# A nanobody against a bacterial HicB-like antitoxin

The starting design is a 126-residue nanobody that lies against the strands and a helix of a bacterial HicB-like antitoxin domain-containing protein. Nothing here is measured: the structures are predicted, and each edit's effect is inferred from a model's assessment of the interface.

Target: MHYAIVIEKAEGDYSAYAPNLPGCVTTGATIKEVEQNMKEAIALHLEGLREEGLPVPDSTTNCEYIEA

Starting design: QVQLQESGGGLVMTGGSLRLSCAVSGRTSKVVVYAWFRQAPGKEREFVSGMMTRSSYSYSADSVKDRFTISRDKTKNTVYLQMNSLKPEDTAVYYCAALDAKPYALIQRESWYDYWGQGTQVTVSS

Predicted structure:
Amino acid sequence: MHYAIVIEKAEGDYSAYAPNLPGCVTTGATIKEVEQNMKEAIALHLEGLREEGLPVPDSTTNCEYIEA
Amino acid sequence: QVQLQESGGGLVMTGGSLRLSCAVSGRTSKVVVYAWFRQAPGKEREFVSGMMTRSSYSYSADSVKDRFTISRDKTKNTVYLQMNSLKPEDTAVYYCAALDAKPYALIQRESWYDYWGQGTQVTVSS
Repeated sequence: MHYAIVIEKAEGDYSAYAPNLPGCVTTGATIKEVEQNMKEAIALHLEGLREEGLPVPDSTTNCEYIEA
Repeated sequence: QVQLQESGGGLVMTGGSLRLSCAVSGRTSKVVVYAWFRQAPGKEREFVSGMMTRSSYSYSADSVKDRFTISRDKTKNTVYLQMNSLKPEDTAVYYCAALDAKPYALIQRESWYDYWGQGTQVTVSS
């Protein structure tokens, strides 16, 4: 299962969130670090949902770059 | 090193509105999330709404997402919770919380937050 993430450049670092997994947020010094941190955040969030017996959200967001 | 002080609570009729304020002071440069939690009598403290300081991302609990809006005024260093269409079940002590930068966090989980206000009472009468 793949979830889209949004990575935004901040002053001195990067931050990210996952549109279909509300509440998962990360920061990191590089895009690669943020990607790894988000992988861990998603795993932790999904583990918590399973322990509570809650459904895992569908991955419904698609992102595309469109030439202007 | 971050201080949070809530205000704006009170008694309001069902269907009414309130805006809560959270005055933020101290060393805030590392804060990446501000959030509101609430605790009703006899219940555990629960997530209400949260926002990232470095993006337009925000997230609200399903029970309030169409009625409550979190926002921030950087010039006043104040976080707001606009509460509309209030119901008796919204009666609670509302807390402002802040989360310093760290590799990752789950913003709906209170255990991730580093700083907490003292709370402000909101009472919604029938």

Numbering is sequential along each chain and follows no antibody scheme. The binder's CDR3 runs beside a target strand, with Pro103, Ala105 and Ile107 making backbone hydrogen bonds to target Thr27, Val25 and Gly23. Binder Tyr104, Leu106 and Trp112 face the helix around target Leu44. CDR2 covers target Tyr17 and Val25 and reaches an acidic residue, target Asp13. All edits are to the binder.

## Met52→Thr, Tyr57→Ala, Tyr104→Asn

Met52 and Tyr57 both cover target Tyr17 and Val25, while Tyr104 rests against target Thr26, Glu40, Ala41 and Leu44. The mutant is far less likely to bind than the starting design, by the model. It has no reliable placement, perhaps because the smaller side chains remove packing from both loops at once.

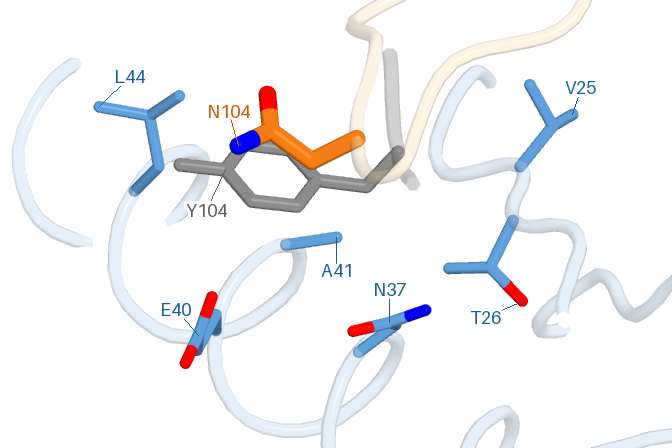
Tyr104→Asn laid onto the earlier pose near target Thr26, Glu40 and Leu44, with the old side chain gray, the new one orange and target residues blue. These views use one predicted model apiece and draw its polar contacts as dashes; the discussion ignores those that don't recur across predictions.

## Tyr104→Ile, Ala105→Val

Tyr104 leans on the target helix, and Ala105 pairs its backbone with target Val25. The model finds this mutant less likely to bind and cannot place it with confidence. Adjacent β-branched residues may fit poorly beside the strand, though either edit alone could be responsible.

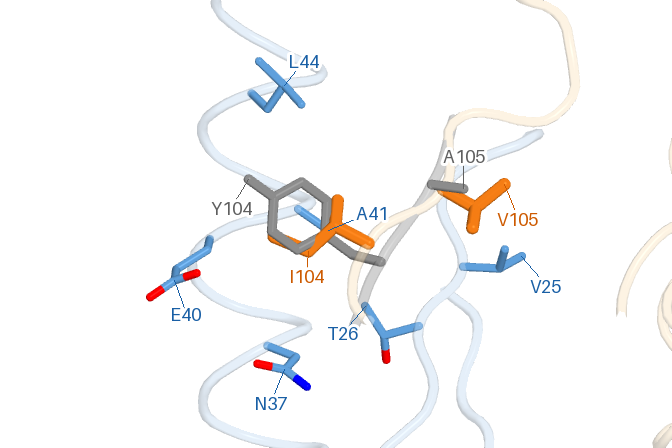
Tyr104→Ile and Ala105→Val beside target Val25, Thr26 and Ala41.

## Tyr57→Ile, Tyr104→Asn

Besides covering target Tyr17 and Val25, Tyr57 hydrogen-bonds to the backbone of target Gly23; Tyr104 meets the helix. Predicted binding becomes far less likely, and the pose is uncertain. Isoleucine has no hydroxyl and asparagine offers little nonpolar surface, so both edits plausibly cost something.

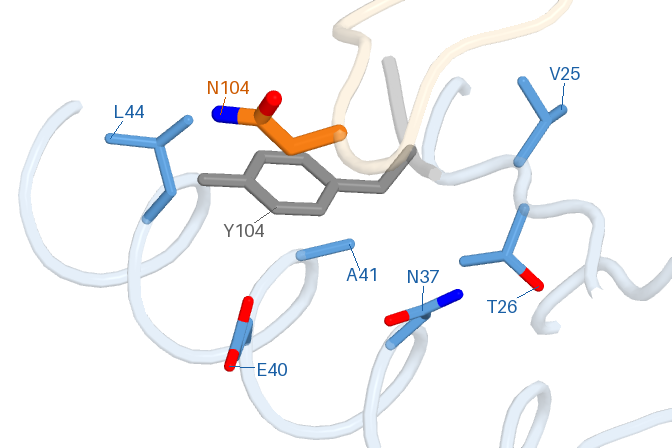
Tyr104→Asn laid onto the earlier pose among target Glu40, Ala41 and Leu44.

## Tyr57→Leu, Pro103→Leu

Tyr57 spans target Tyr17, Gly23 and Val25, and the Pro103 backbone bonds to target Thr27. By the model, the mutant is less likely to bind. Its contacts cannot be trusted, but losing either the aromatic ring or proline's restraint on CDR3 could explain the drop.

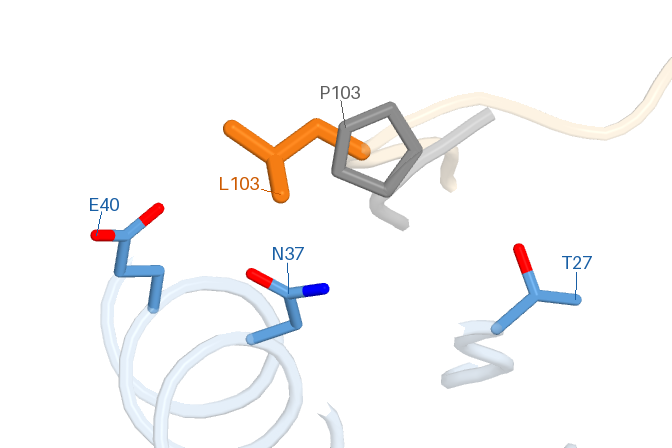
Pro103→Leu laid onto the earlier pose near target Thr27, Asn37 and Glu40.

## Ser56→Thr, Tyr104→Ile

Ser56 only grazes target Glu8, whereas Tyr104 bridges target Thr26 and the helix. This mutant is about as likely to bind as the running best, by the model, so the starting design stays.

Thr56 remains peripheral, and binder Ser55 gains a hydrogen bond to target Glu8. Ile104 keeps target Glu40 and Ala41 while trading target Thr26 and Leu44 for Asn37. Isoleucine appears tolerable here, which casts suspicion on Ala105→Val in the earlier pairing.

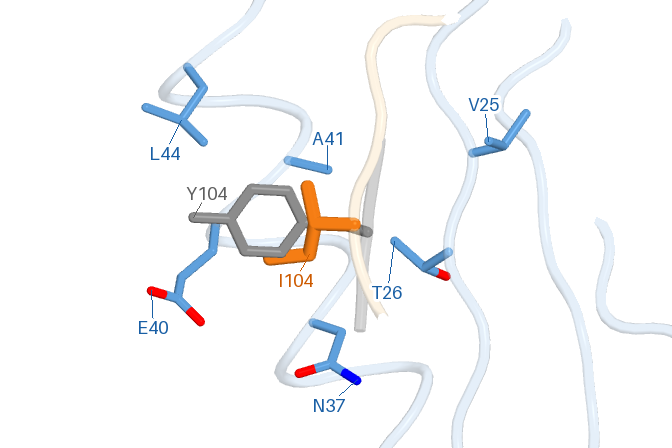
Tyr104→Ile among target Asn37, Glu40, Ala41 and Leu44.

## Lys102→Asn, Ile107→Glu

The Lys102 backbone bonds to target Thr27. Ile107 pairs with the backbone of target Gly23 and lies against it and target Val25. The model rates the mutant far less likely to bind, with no dependable pose. Putting a carboxylate on this nonpolar patch is a likely penalty, although that edit is not isolated.

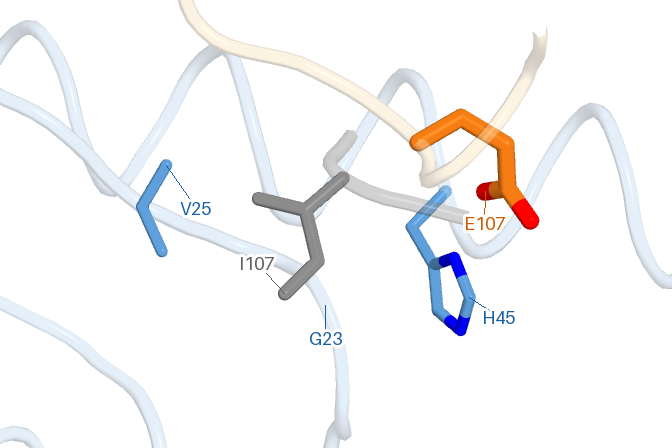
Ile107→Glu laid onto the earlier pose near target Gly23, Val25 and His45.

## Tyr57→Asp, Tyr104→Phe, Leu106→Gly

Tyr57 covers target Tyr17 and Val25, Tyr104 meets the helix, and Leu106 nestles among target Cys24, Leu44 and His45. Binding is far less likely, by the model, and no clear arrangement emerges. Phenylalanine is a conservative replacement, so the new charge at 57 and the missing side chain at 106 are the stronger suspects.

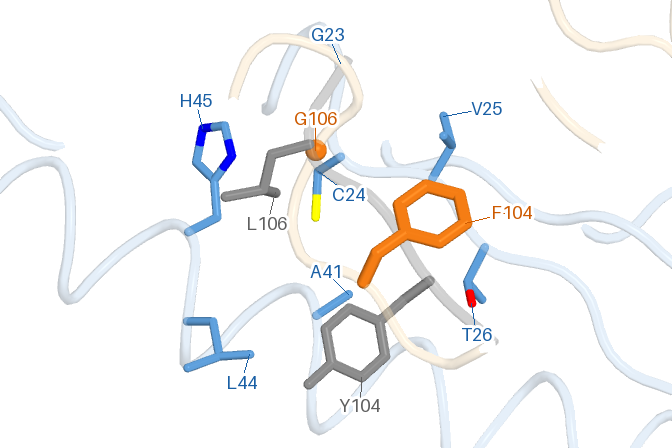
Tyr104→Phe and Leu106→Gly with target Cys24, Ala41, Leu44 and His45.

## Ser58→Thr, Ile107→Met, Gln108→Gly

Ser58 has no lasting contact with the target, Ile107 sits on target Gly23 and Val25, and Gln108 hydrogen-bonds to target His45. The mutant is more likely to bind, by the model, and becomes the running best with all three edits.

Met107 preserves isoleucine's backbone bond and packing partners, while neither Thr58 nor Gly108 holds the target. The contacts do not explain the gain, since a hydrogen bond is actually lost. A flexible methionine or glycine might let the loop settle more comfortably.

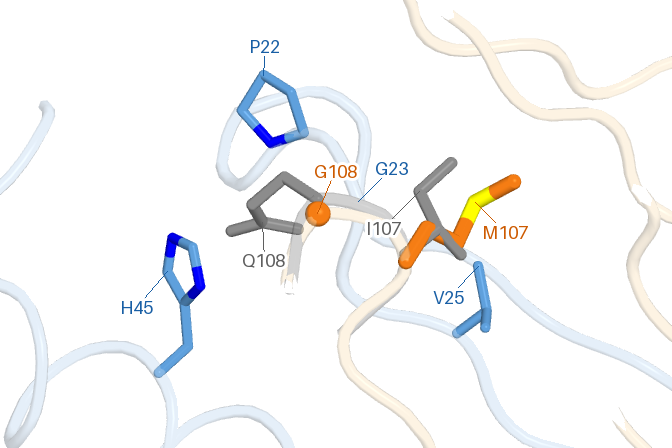
Ile107→Met and Gln108→Gly near target Gly23, Val25 and His45.

## Arg54→Phe, Tyr57→Asp, Trp112→Phe

Arg54 touches target Ala10 and forms a salt bridge with target Asp13; Tyr57 covers target Tyr17 and Val25, and Trp112 meets target Leu44. Against the new running best, the model makes this mutant far less likely to bind. Its placement is unresolved. Removing a positive charge and adding a negative one probably suits this acidic target poorly, and aromatic surface shrinks too.

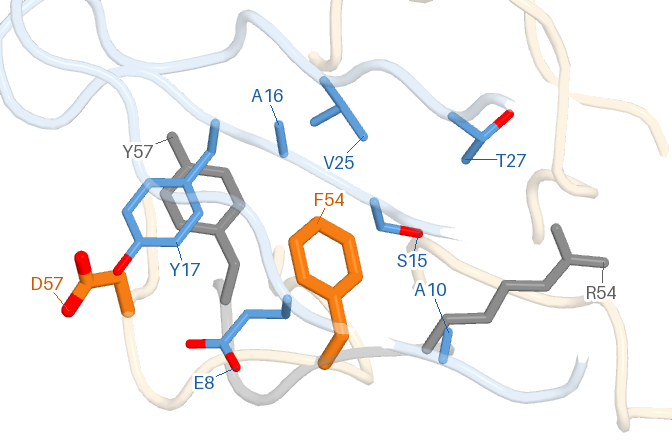
Arg54→Phe and Tyr57→Asp near target Ala10, Tyr17 and Val25.

## Lys30→Ser, Tyr104→Ile

Lys30, in CDR1, makes no consistent contact, and Tyr104 still touches target Thr26, Glu40, Ala41 and Leu44. The model judges the mutant more likely to bind, and both edits carry forward.

Ile104 again settles on target Asn37, Glu40 and Ala41, while Ser30 stays unengaged. Binder Met52 gains target Ser15, and binder Ser55 bonds to target Glu8. Binder Arg54 lets go of target Ala10, as binder Lys102 does of target Thr27. Because Ile104 earlier came with no net change, the benefit may depend on Ser30 or on the other sequence differences.

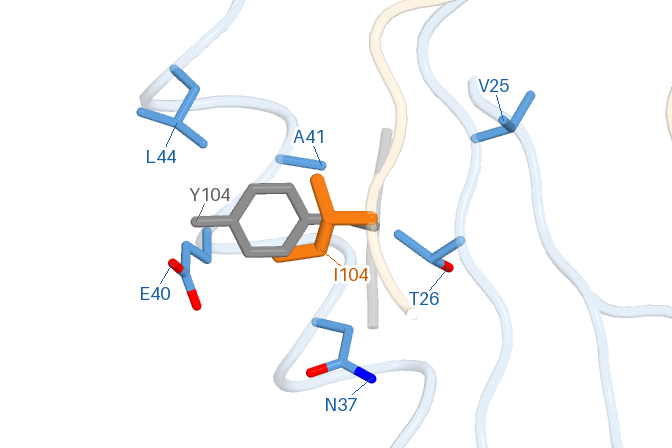
Tyr104→Ile beside target Thr26, Asn37, Glu40 and Ala41.

## Ser55→Asn, Tyr57→Ile, Leu106→Trp

Ser55 now bonds to target Glu8, Tyr57 lies over target Tyr17 and Val25, and Leu106 sits between target Cys24 and the helix. This combination is far less likely to bind, by the model, and lacks a trustworthy pose. Tryptophan may be too bulky for leucine's space, but replacing Tyr57 could be enough by itself.

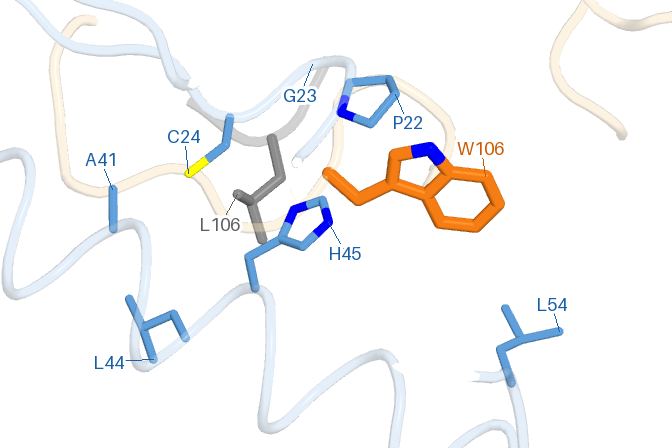
Leu106→Trp among target Cys24, Leu44 and His45.

## Arg54→Lys, Ser55→Gly

Arg54 holds target Asp13 through packing and a salt bridge, and Ser55 bonds to target Glu8. Binding becomes more likely, by the model, and the running best takes both edits.

Lys54 keeps the hold on target Asp13, recovers target Ala10 and adds a backbone hydrogen bond to target Ser15. Gly55 merely brushes the surface, but binder Ser56 now bonds to target Glu8 through both backbone and side chain. Glycine's freedom may allow a closer-fitting turn, though lysine's share cannot be separated.

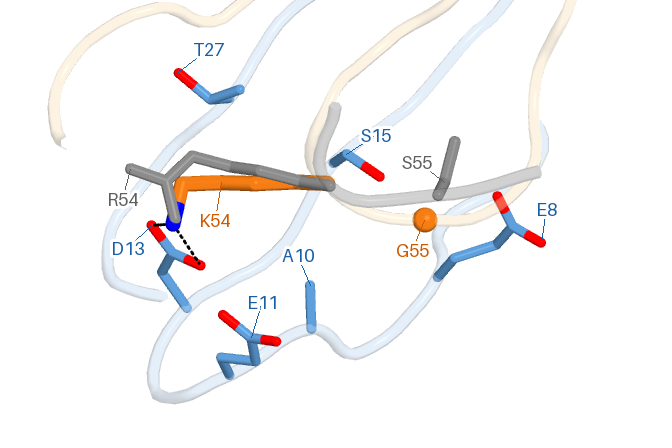
Arg54→Lys and Ser55→Gly with target Glu8, Ala10, Asp13 and Ser15.

## Val32→Leu, Met52→Arg, Ala105→Tyr

Val32 skims target Thr27, Met52 rests on target Ser15 and Val25, and Ala105 pairs with the backbone of target Val25. The prediction is a mutant far less likely to bind.

Leu32 and Tyr105 add packing against target Thr27 and Val25, respectively. However, Arg52 retains only target Ser15, and binder Lys54 loses target Ala10 and Asp13, salt bridge included. The added bulk may push CDR2 out of position.

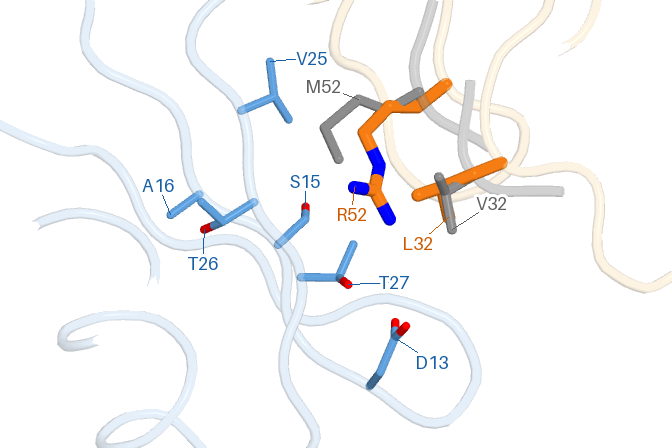
Met52→Arg and Val32→Leu near target Asp13, Ser15, Val25 and Thr27.

## Ala105→Val, Ser111→Arg

Ala105 meets target Val25 through its backbone, and Ser111 has no regular partner on the target. By the model, these edits leave the nanobody far less likely to bind.

Val105 keeps the backbone bond and adds packing against target Val25. Arg111 finds no partner, and binder Trp112 loses target Leu44. Either edit could disturb CDR3, but every mutant that enlarges Ala105 has fallen behind, suggesting limited room there.

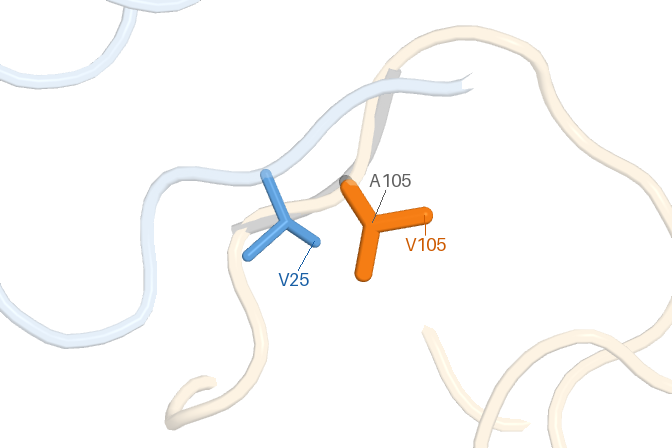
Ala105→Val beside target Val25.

## Met52→Leu, Gly55→Glu, Arg109→Asp

Met52 contacts target Ser15 and Val25, Gly55 passes lightly over target Glu8, Ala10 and Ser15, and Arg109 forms a salt bridge with target Glu52. The model considers this mutant far less likely to bind.

Leu52 keeps only target Val25, and Asp109 loses the bridge. Glu55 bonds to target Ser15 but presses against the like-charged target Glu8. Binder Lys54 releases target Asp13 and Ser15, although binder Lys102 regains target Thr27. Repulsion and lost salt bridges probably outweigh the new bonds.

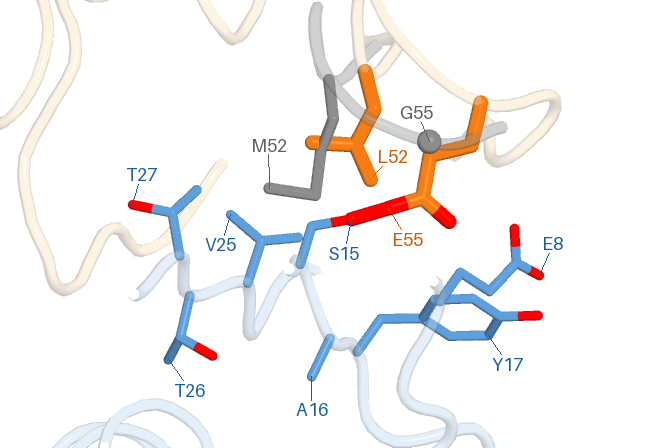
Gly55→Glu and Met52→Leu with target Glu8, Ser15 and Val25.

## Gly55→Pro, Pro103→Ala, Ile104→Thr

Gly55 sits lightly near target Glu8, Pro103 pairs with target Thr27, and Ile104 contacts target Asn37, Glu40 and Ala41. The resulting mutant is far less likely to bind, by the model.

Pro55 touches target Ser15, but binder Lys54 and Ser56 lose their hydrogen bonds to target Ser15 and Glu8, as might follow from a stiffened turn. Ala103 keeps its backbone pairing and adds a bond to target Thr26. Thr104 reaches only target Ala41, so reduced helix packing may contribute.

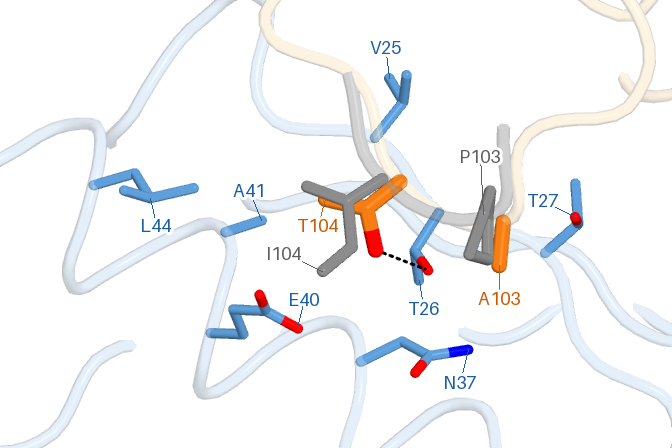
Ile104→Thr and Pro103→Ala near target Thr26, Thr27, Asn37 and Ala41.

## The final design

The overall best is the mutant that introduces Arg54→Lys and Ser55→Gly, inheriting Lys30→Ser, Ser58→Thr, Tyr104→Ile, Ile107→Met and Gln108→Gly. It is far more likely to bind than the starting design, by the model, and its interface is confidently predicted.

Final design: QVQLQESGGGLVMTGGSLRLSCAVSGRTSSVVVYAWFRQAPGKEREFVSGMMTKGSYTYSADSVKDRFTISRDKTKNTVYLQMNSLKPEDTAVYYCAALDAKPIALMGRESWYDYWGQGTQVTVSS

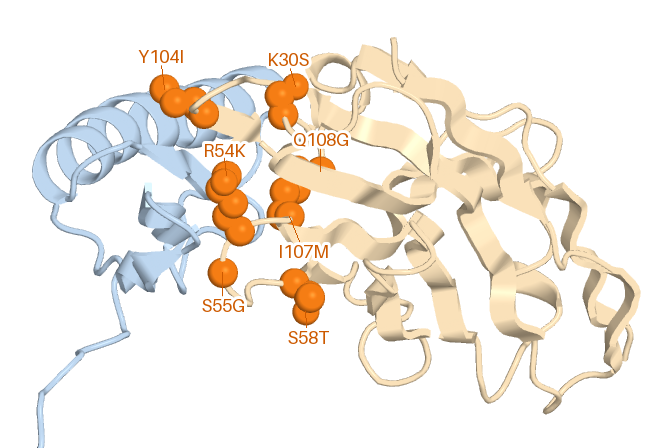
The final complex, with the target pale blue, the binder pale orange and side chains that differ from the start as orange spheres.

## What this target wants from a binder

Every mutant combines edits, so preferences at single positions remain inferences. The predictions favor a CDR3 whose backbone pairs with target Gly23, Val25 and Thr27. Along that binder stretch they favor proline at 103, a substantial hydrophobic side chain such as isoleucine or tyrosine at 104, a small alanine at 105, leucine at 106, and methionine or isoleucine at 107. Binder Trp112 helps cover target Leu44.

In CDR2, they favor Met52 and Tyr57 over target Val25, with binder Tyr59 against target Pro22 and Gly23. Every mutant lacking Tyr57 loses its reliable pose. Lysine at 54 together with glycine at 55 gives the preferred turn, in which binder Ser56 reaches target Glu8. Around this core, positive side chains meet acidic ones: binder Lys54, framework Lys74 and Arg109 pair with target Asp13, Glu11 and Glu52, respectively.

The predictions disfavor mutants carrying acidic residues at binder positions 55, 57, 107 or 109, small polar residues at 104, extra bulk at 105, drastic size changes at 106, or proline at 55. Added packing appears to be a poor trade when it displaces the surrounding salt bridges and hydrogen bonds.